Our target is a C-type lysozyme inhibitor domain-containing protein from Alphaproteobacteria.

Here is its sequence: MRTPEIRSLFQNALLLAAASYLLAGCDELTRFTQERYECGNNPNGLVEIDFREFKKGSEAAVTFTDETIKMPIIESSDERFTLASQGLIVRVDRGSGTIRLTRGTSYRNVKCKKSKFRM

And here is the starting nanobody, numbered sequentially: QVQLVESGGGLVQAGGSLRLSCAASGSTFSLYSMGWYRQAPGKQRDFLAVITSDGITTYADSVKGRFTISRDNAKNTAYLQMNSLKVEDTAVYYCAASSGSSGSKEYWGQGTQVTVSS

Predicted structure:
Amino acid sequence: MRTPEIRSLFQNALLLAAASYLLAGCDELTRFTQERYECGNNPNGLVEIDFREFKKGSEAAVTFTDETIKMPIIESSDERFTLASQGLIVRVDRGSGTIRLTRGTSYRNVKCKKSKFRM
Amino acid sequence: QVQLVESGGGLVQAGGSLRLSCAASGSTFSLYSMGWYRQAPGKQRDFLAVITSDGITTYADSVKGRFTISRDNAKNTAYLQMNSLKVEDTAVYYCAASSGSSGSKEYWGQGTQVTVSS
């Protein structure tokens, strides 16, 4: 069973689990999600993309068979994530789980399975 | 098929700026990803920047914040704005284009010399 880790935003960790949201009572209730894209057959060696934060400027972990790299989110919407670093662009279609990997001027599409995680 | 011609290179003092242009001949420029690379003598060709057909960009860390890639599809031209130039930016700069899918032919310009003097 995969349990999403709550990434402490600056506010909640400093308040020692006291919920700052009135609607949630005393619980530290955050609507956070983790999204993970697990990839099967793929000639590029992409194993997984793991989003623990969805905000532009946050990082996602991109795991290849031989390394994991952290890439900044440069676009984030309900439909798409775009990651870009050092000549690699990773575009995630959040509806289909299709990942476009662009390196230099060329790209490949990789189909991955999306999993969502909540508190 | 597709020809790429770079321009705008030359001699510039460190700290200065240059704008490179890459003019493409061909009817489908708007479908291409465009990239800039450079090669100094005795070194491998280095990636600098790419702009996809729909405008997504990324940069090599060595030039991020100083270089900006852009495109003007109406003029079939890609640009590299280079600011805060350093002596180590001295190289031949190449433009490249591809329609993007793996196995697609990649087109290259002949290159333009950029020399940064201290």

Every structure and binding effect we look at is computed, not measured.

## Mutant 1: D54G

We begin in the binder's CDR2, where D54 forms a salt bridge with the target's R91. With glycine there, predicted affinity falls. We get no reliable model of the complex, but glycine cannot pair with arginine, so the lost charge is a likely cause.

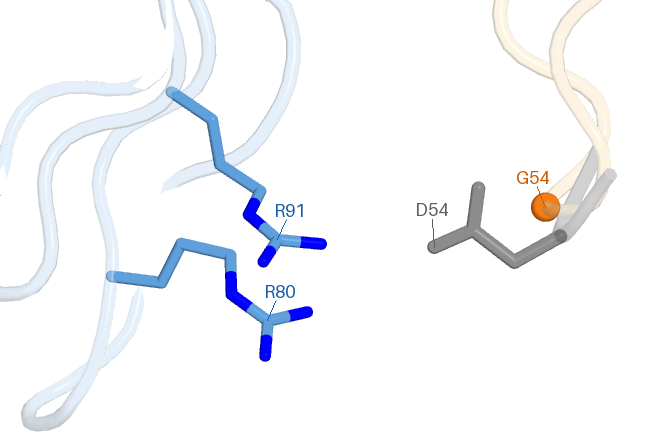
D54G beside target R80 and R91, with the old side chain gray, the new residue orange and the target's residues blue. These views use one predicted model apiece and draw its polar contacts as dashes; the text goes by what most predictions agree on, which may be fewer bonds.

## Mutant 2: T58D/S99P

The binder's T58 hydrogen-bonds to the backbone of target S85 and rests against G87, L88 and I89. S99, in CDR3, only grazes target Y107. Together, the changes are predicted to be severely damaging, and no clear binding mode emerges. Burying a charge against backbone could be costly, as could stiffening CDR3, but we cannot separate the two.

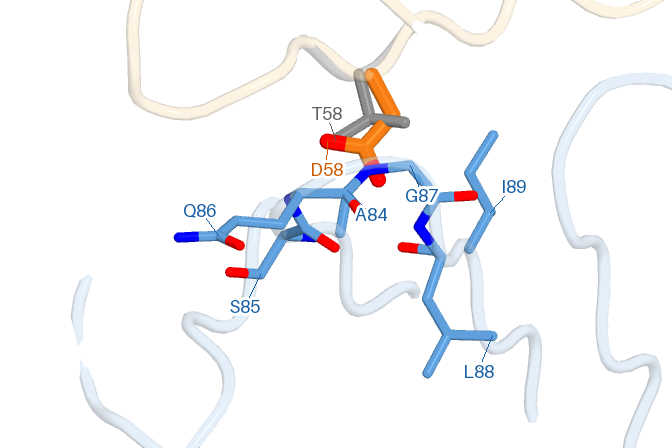
T58D laid onto the parent's pose, beside target A84 through I89.

## Mutant 3: I56T

I56, in CDR2, lies against two target isoleucines, I74 and I89. Threonine in its place comes out far behind in the prediction. The binder's placement becomes uncertain, probably because a smaller, more polar side chain covers this hydrophobic patch poorly.

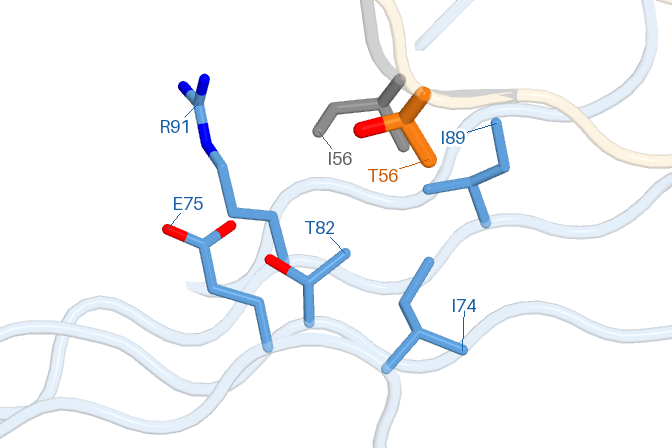
I56T with target I74, E75, T82, I89 and R91.

## Mutant 4: I56R

Now we offer the same two target isoleucines a long, charged side chain. Predicted binding is greatly reduced, with no dependable pose. Since both threonine and arginine fare badly, the patch seems to want a nonpolar partner.

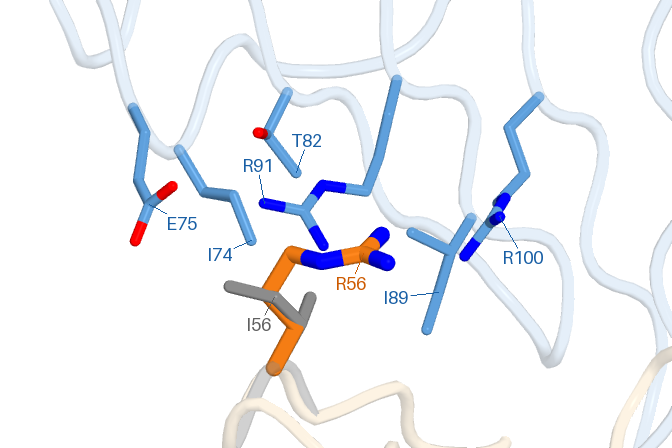
I56R laid onto the parent's pose, among target residues including I74, I89, R91 and R100.

## Mutant 5: S33G/A96M

Here we trim CDR1's S33, which touches target T105, and enlarge CDR3's A96, which hardly reaches it. Predicted affinity falls steeply, leaving no trustworthy structure. Methionine may crowd T105, or glycine may loosen CDR1; either change could be responsible.

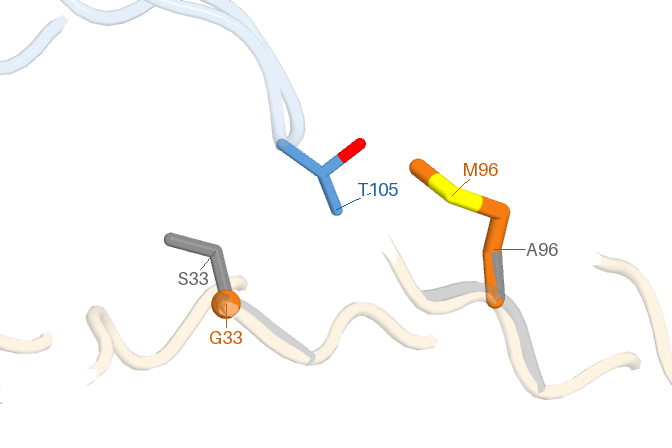
S33G/A96M laid onto the parent's pose around target T105.

## Mutant 6: G35Q

G35, in CDR1, also makes only glancing contact with target T105. Glutamine here is expected to reduce affinity sharply. The modelled complex is too uncertain to read, but there may simply be no room for so long a side chain.

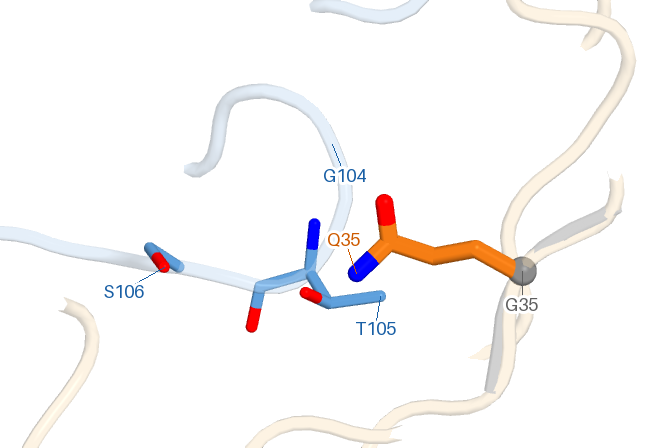
G35Q laid onto the parent's pose, near target G104, T105 and S106.

## Mutant 7: D54L/T58D

Back in CDR2, leucine replaces the partner of target R91, and aspartate replaces the threonine bonded to target S85. This pair comes out far behind in the prediction, without a convincing pose. Both mutants containing T58D lose heavily, which casts suspicion on it, though neither tests it alone.

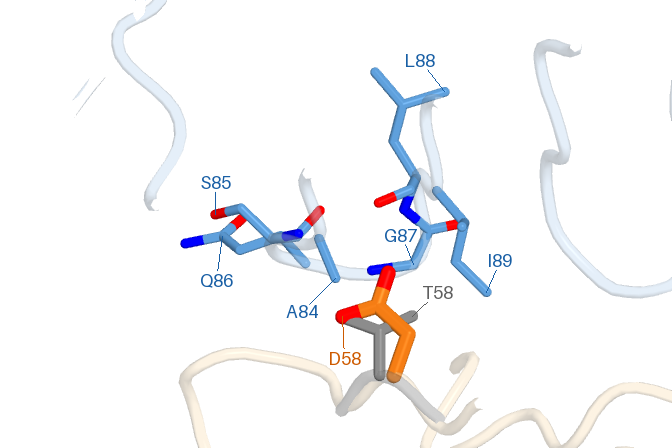
T58D overlaid on the parent's pose, with target A84 through I89.

## Mutant 8: D54A

What if alanine takes the place of D54, opposite target R91? Predicted binding is reduced, and the docking is again unclear. Alanine lacks glycine's unusual flexibility yet also loses, which points to the missing salt bridge as the common cause.

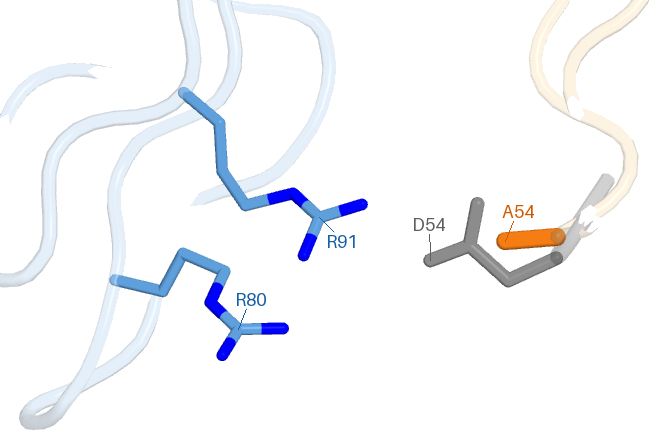
D54A beside target R80 and R91.

## Mutant 9: S98P

S98, in CDR3, sits against target T105. Proline here is predicted to be highly damaging. We have no reliable contacts to inspect, but proline removes a hydroxyl and a backbone NH and may distort the loop. Our parent sequence is still the starting nanobody.

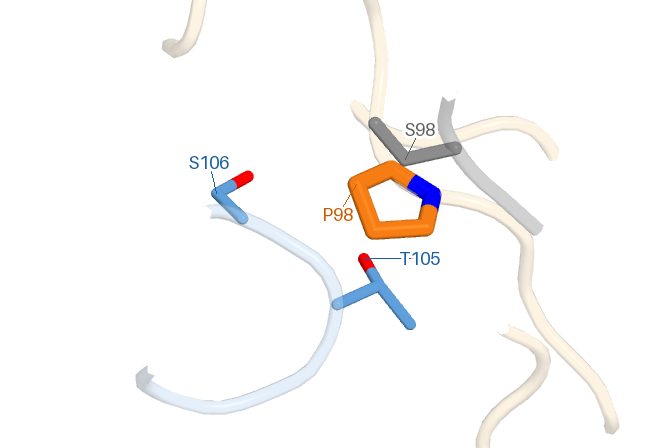
S98P laid onto the parent's pose, beside target T105 and S106.

## Mutant 10: T52I

T52, in CDR2, just brushes target I89. With isoleucine, predicted affinity rises substantially. The new side chain packs against I89, plausibly extending the hydrophobic contact that the binder's I56 already makes. We carry T52I forward in the parent sequence.

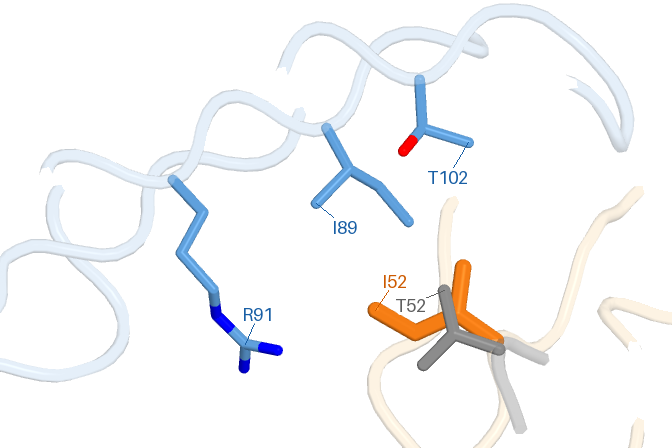
T52I with target I89, R91 and T102.

## Mutant 11: T58S

In this parent, the binder's T58 hydrogen-bonds to the target backbone at S85, Q86 and G87, and leans on G87, L88 and I89. Serine, which keeps the hydroxyl and drops the methyl, is predicted to be advantageous.

Its hydrogen bonds go to the backbone of S85, G87 and L88, while the binder's V50 loses touch with target T105. Perhaps the smaller residue lets the hydroxyl settle more comfortably against this turn. T58S joins the parent sequence.

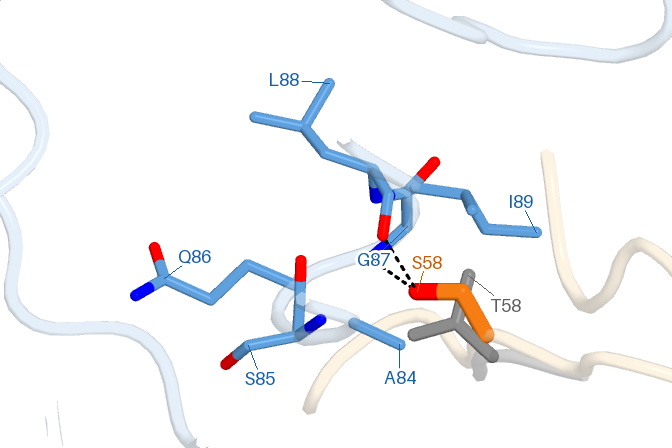
T58S beside target A84 through I89.

## Mutant 12: S33Y/Y59H

The binder's S33 touches target T105, and its Y59 shares a backbone-to-backbone hydrogen bond with target G87. The double mutant comes out ahead in the prediction.

Y33 now spans target T102, T105 and Y107, and H59 keeps the backbone bond. Elsewhere in the binder, V50 regains target T105, S98 loses it, and D61 meets target Q86. The broad aromatic contact is a tempting explanation, but we cannot credit either change alone. Both enter the parent sequence.

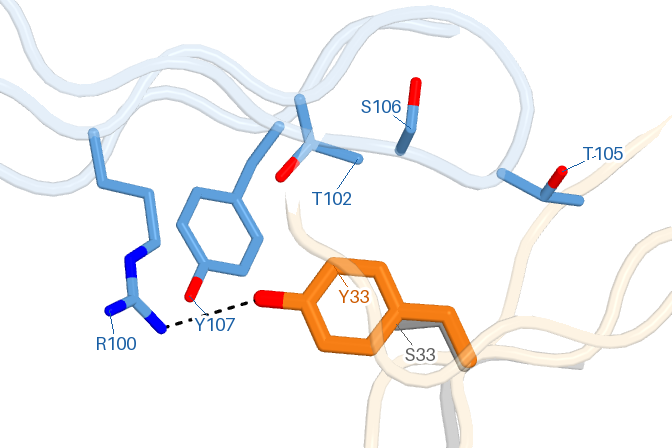
S33Y with target R100, T102, T105, S106 and Y107.

## Mutant 13: G35S

We return to the binder's G35, at the fringe of target T105, with serine. Predicted binding is essentially unchanged. S35 hydrogen-bonds to T105 and the backbone of target G104, and the binder's S98 regains T105, but its V50 loses both target residues. The gains and losses may cancel. Serine apparently fits where glutamine does not, but the parent sequence keeps glycine.

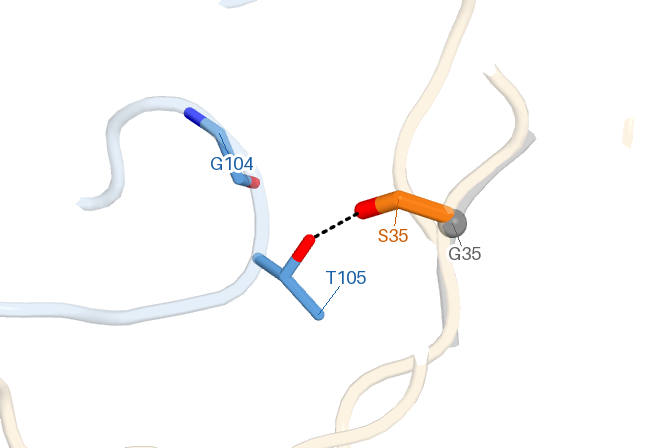
G35S beside target G104 and T105.

## Mutant 14: G100P/S102L

In CDR3, G100 and S102 both pair their backbones with that of target Y107, and S102 also touches and hydrogen-bonds to target R108. These changes are expected to reduce affinity.

P100 rests on Y107, but both backbone bonds disappear, and L102 finds no steady contact. The binder's Y33 loses target T105, and its S101 loses Y107. Its E106 gains a hydrogen bond to target S106, while its D54 ends up near the like charge of target E75. Disrupted backbone pairing seems the likeliest cost, whichever change causes it. We keep neither.

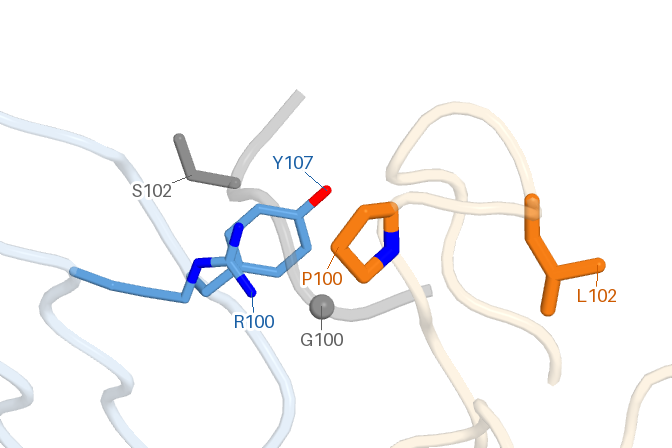
G100P/S102L near target R100 and Y107, with the parent laid onto the mutant's pose.

## Mutant 15: A96E

The binder's A96 has only marginal contact with target T105. When it becomes glutamate, predicted affinity falls dramatically, and no credible pose remains. The space probably cannot take the bulk or the charge, and crowding would also fit the earlier mutant containing A96M. Alanine stays.

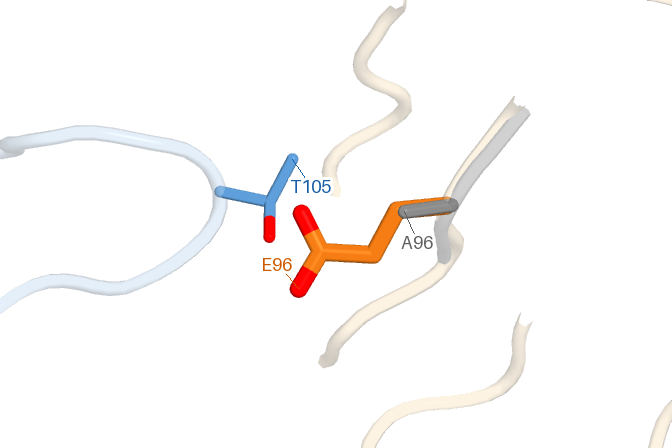
A96E laid onto the parent's pose, beside target T105.

## Mutant 16: S101Y

S101, in CDR3, lies against target Y107. Tyrosine is predicted to be tolerated, with no clear gain. It touches the same residue and finds no new partner, so the ring seems to add little. The parent sequence stays as it is.

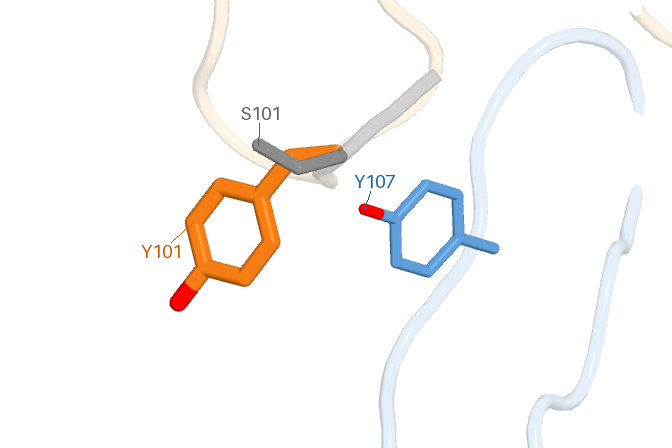
S101Y beside target Y107.

## What this target wants

Our best design carries S33Y/T52I/T58S/Y59H, and its predicted binding is greatly improved over the start, with a confidently modelled interface.

Here is its sequence: QVQLVESGGGLVQAGGSLRLSCAASGSTFSLYYMGWYRQAPGKQRDFLAVIISDGITSHADSVKGRFTISRDNAKNTAYLQMNSLKVEDTAVYYCAASSGSSGSKEYWGQGTQVTVSS

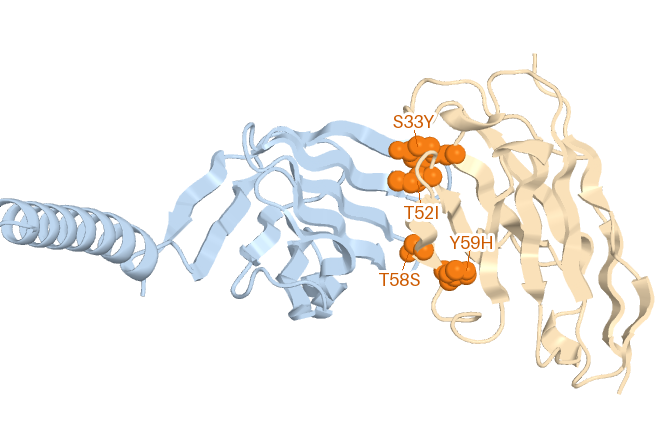
The whole final complex, with the target pale blue, the binder pale orange and the S33Y/T52I/T58S/Y59H side chains as orange spheres.

So what do the predictions favor? In CDR2, they favor hydrophobic side chains, with I52 on target I89 and I56 on I74 and I89, alongside an acidic residue at 54 for target R91. At binder position 58, serine suits the target backbone from S85 to L88 better than threonine does.

Around target T105, they favor small residues at binder positions 35 and 96. The binder's Y33, favored in combination with H59, covers target T102, T105 and Y107. Its Y37, F47, V50, S98 and E106 surround the target's G104–T105 loop, while its G100 and S102 hold the backbone of target Y107.

The predictions argue against polar or charged replacements at binder position 56, removing the charge at 54, long side chains at 35 or 96, and proline at 98. Aspartate at 58, proline at 99 or 100 and leucine at 102 also deserve caution, although we see each only alongside another change.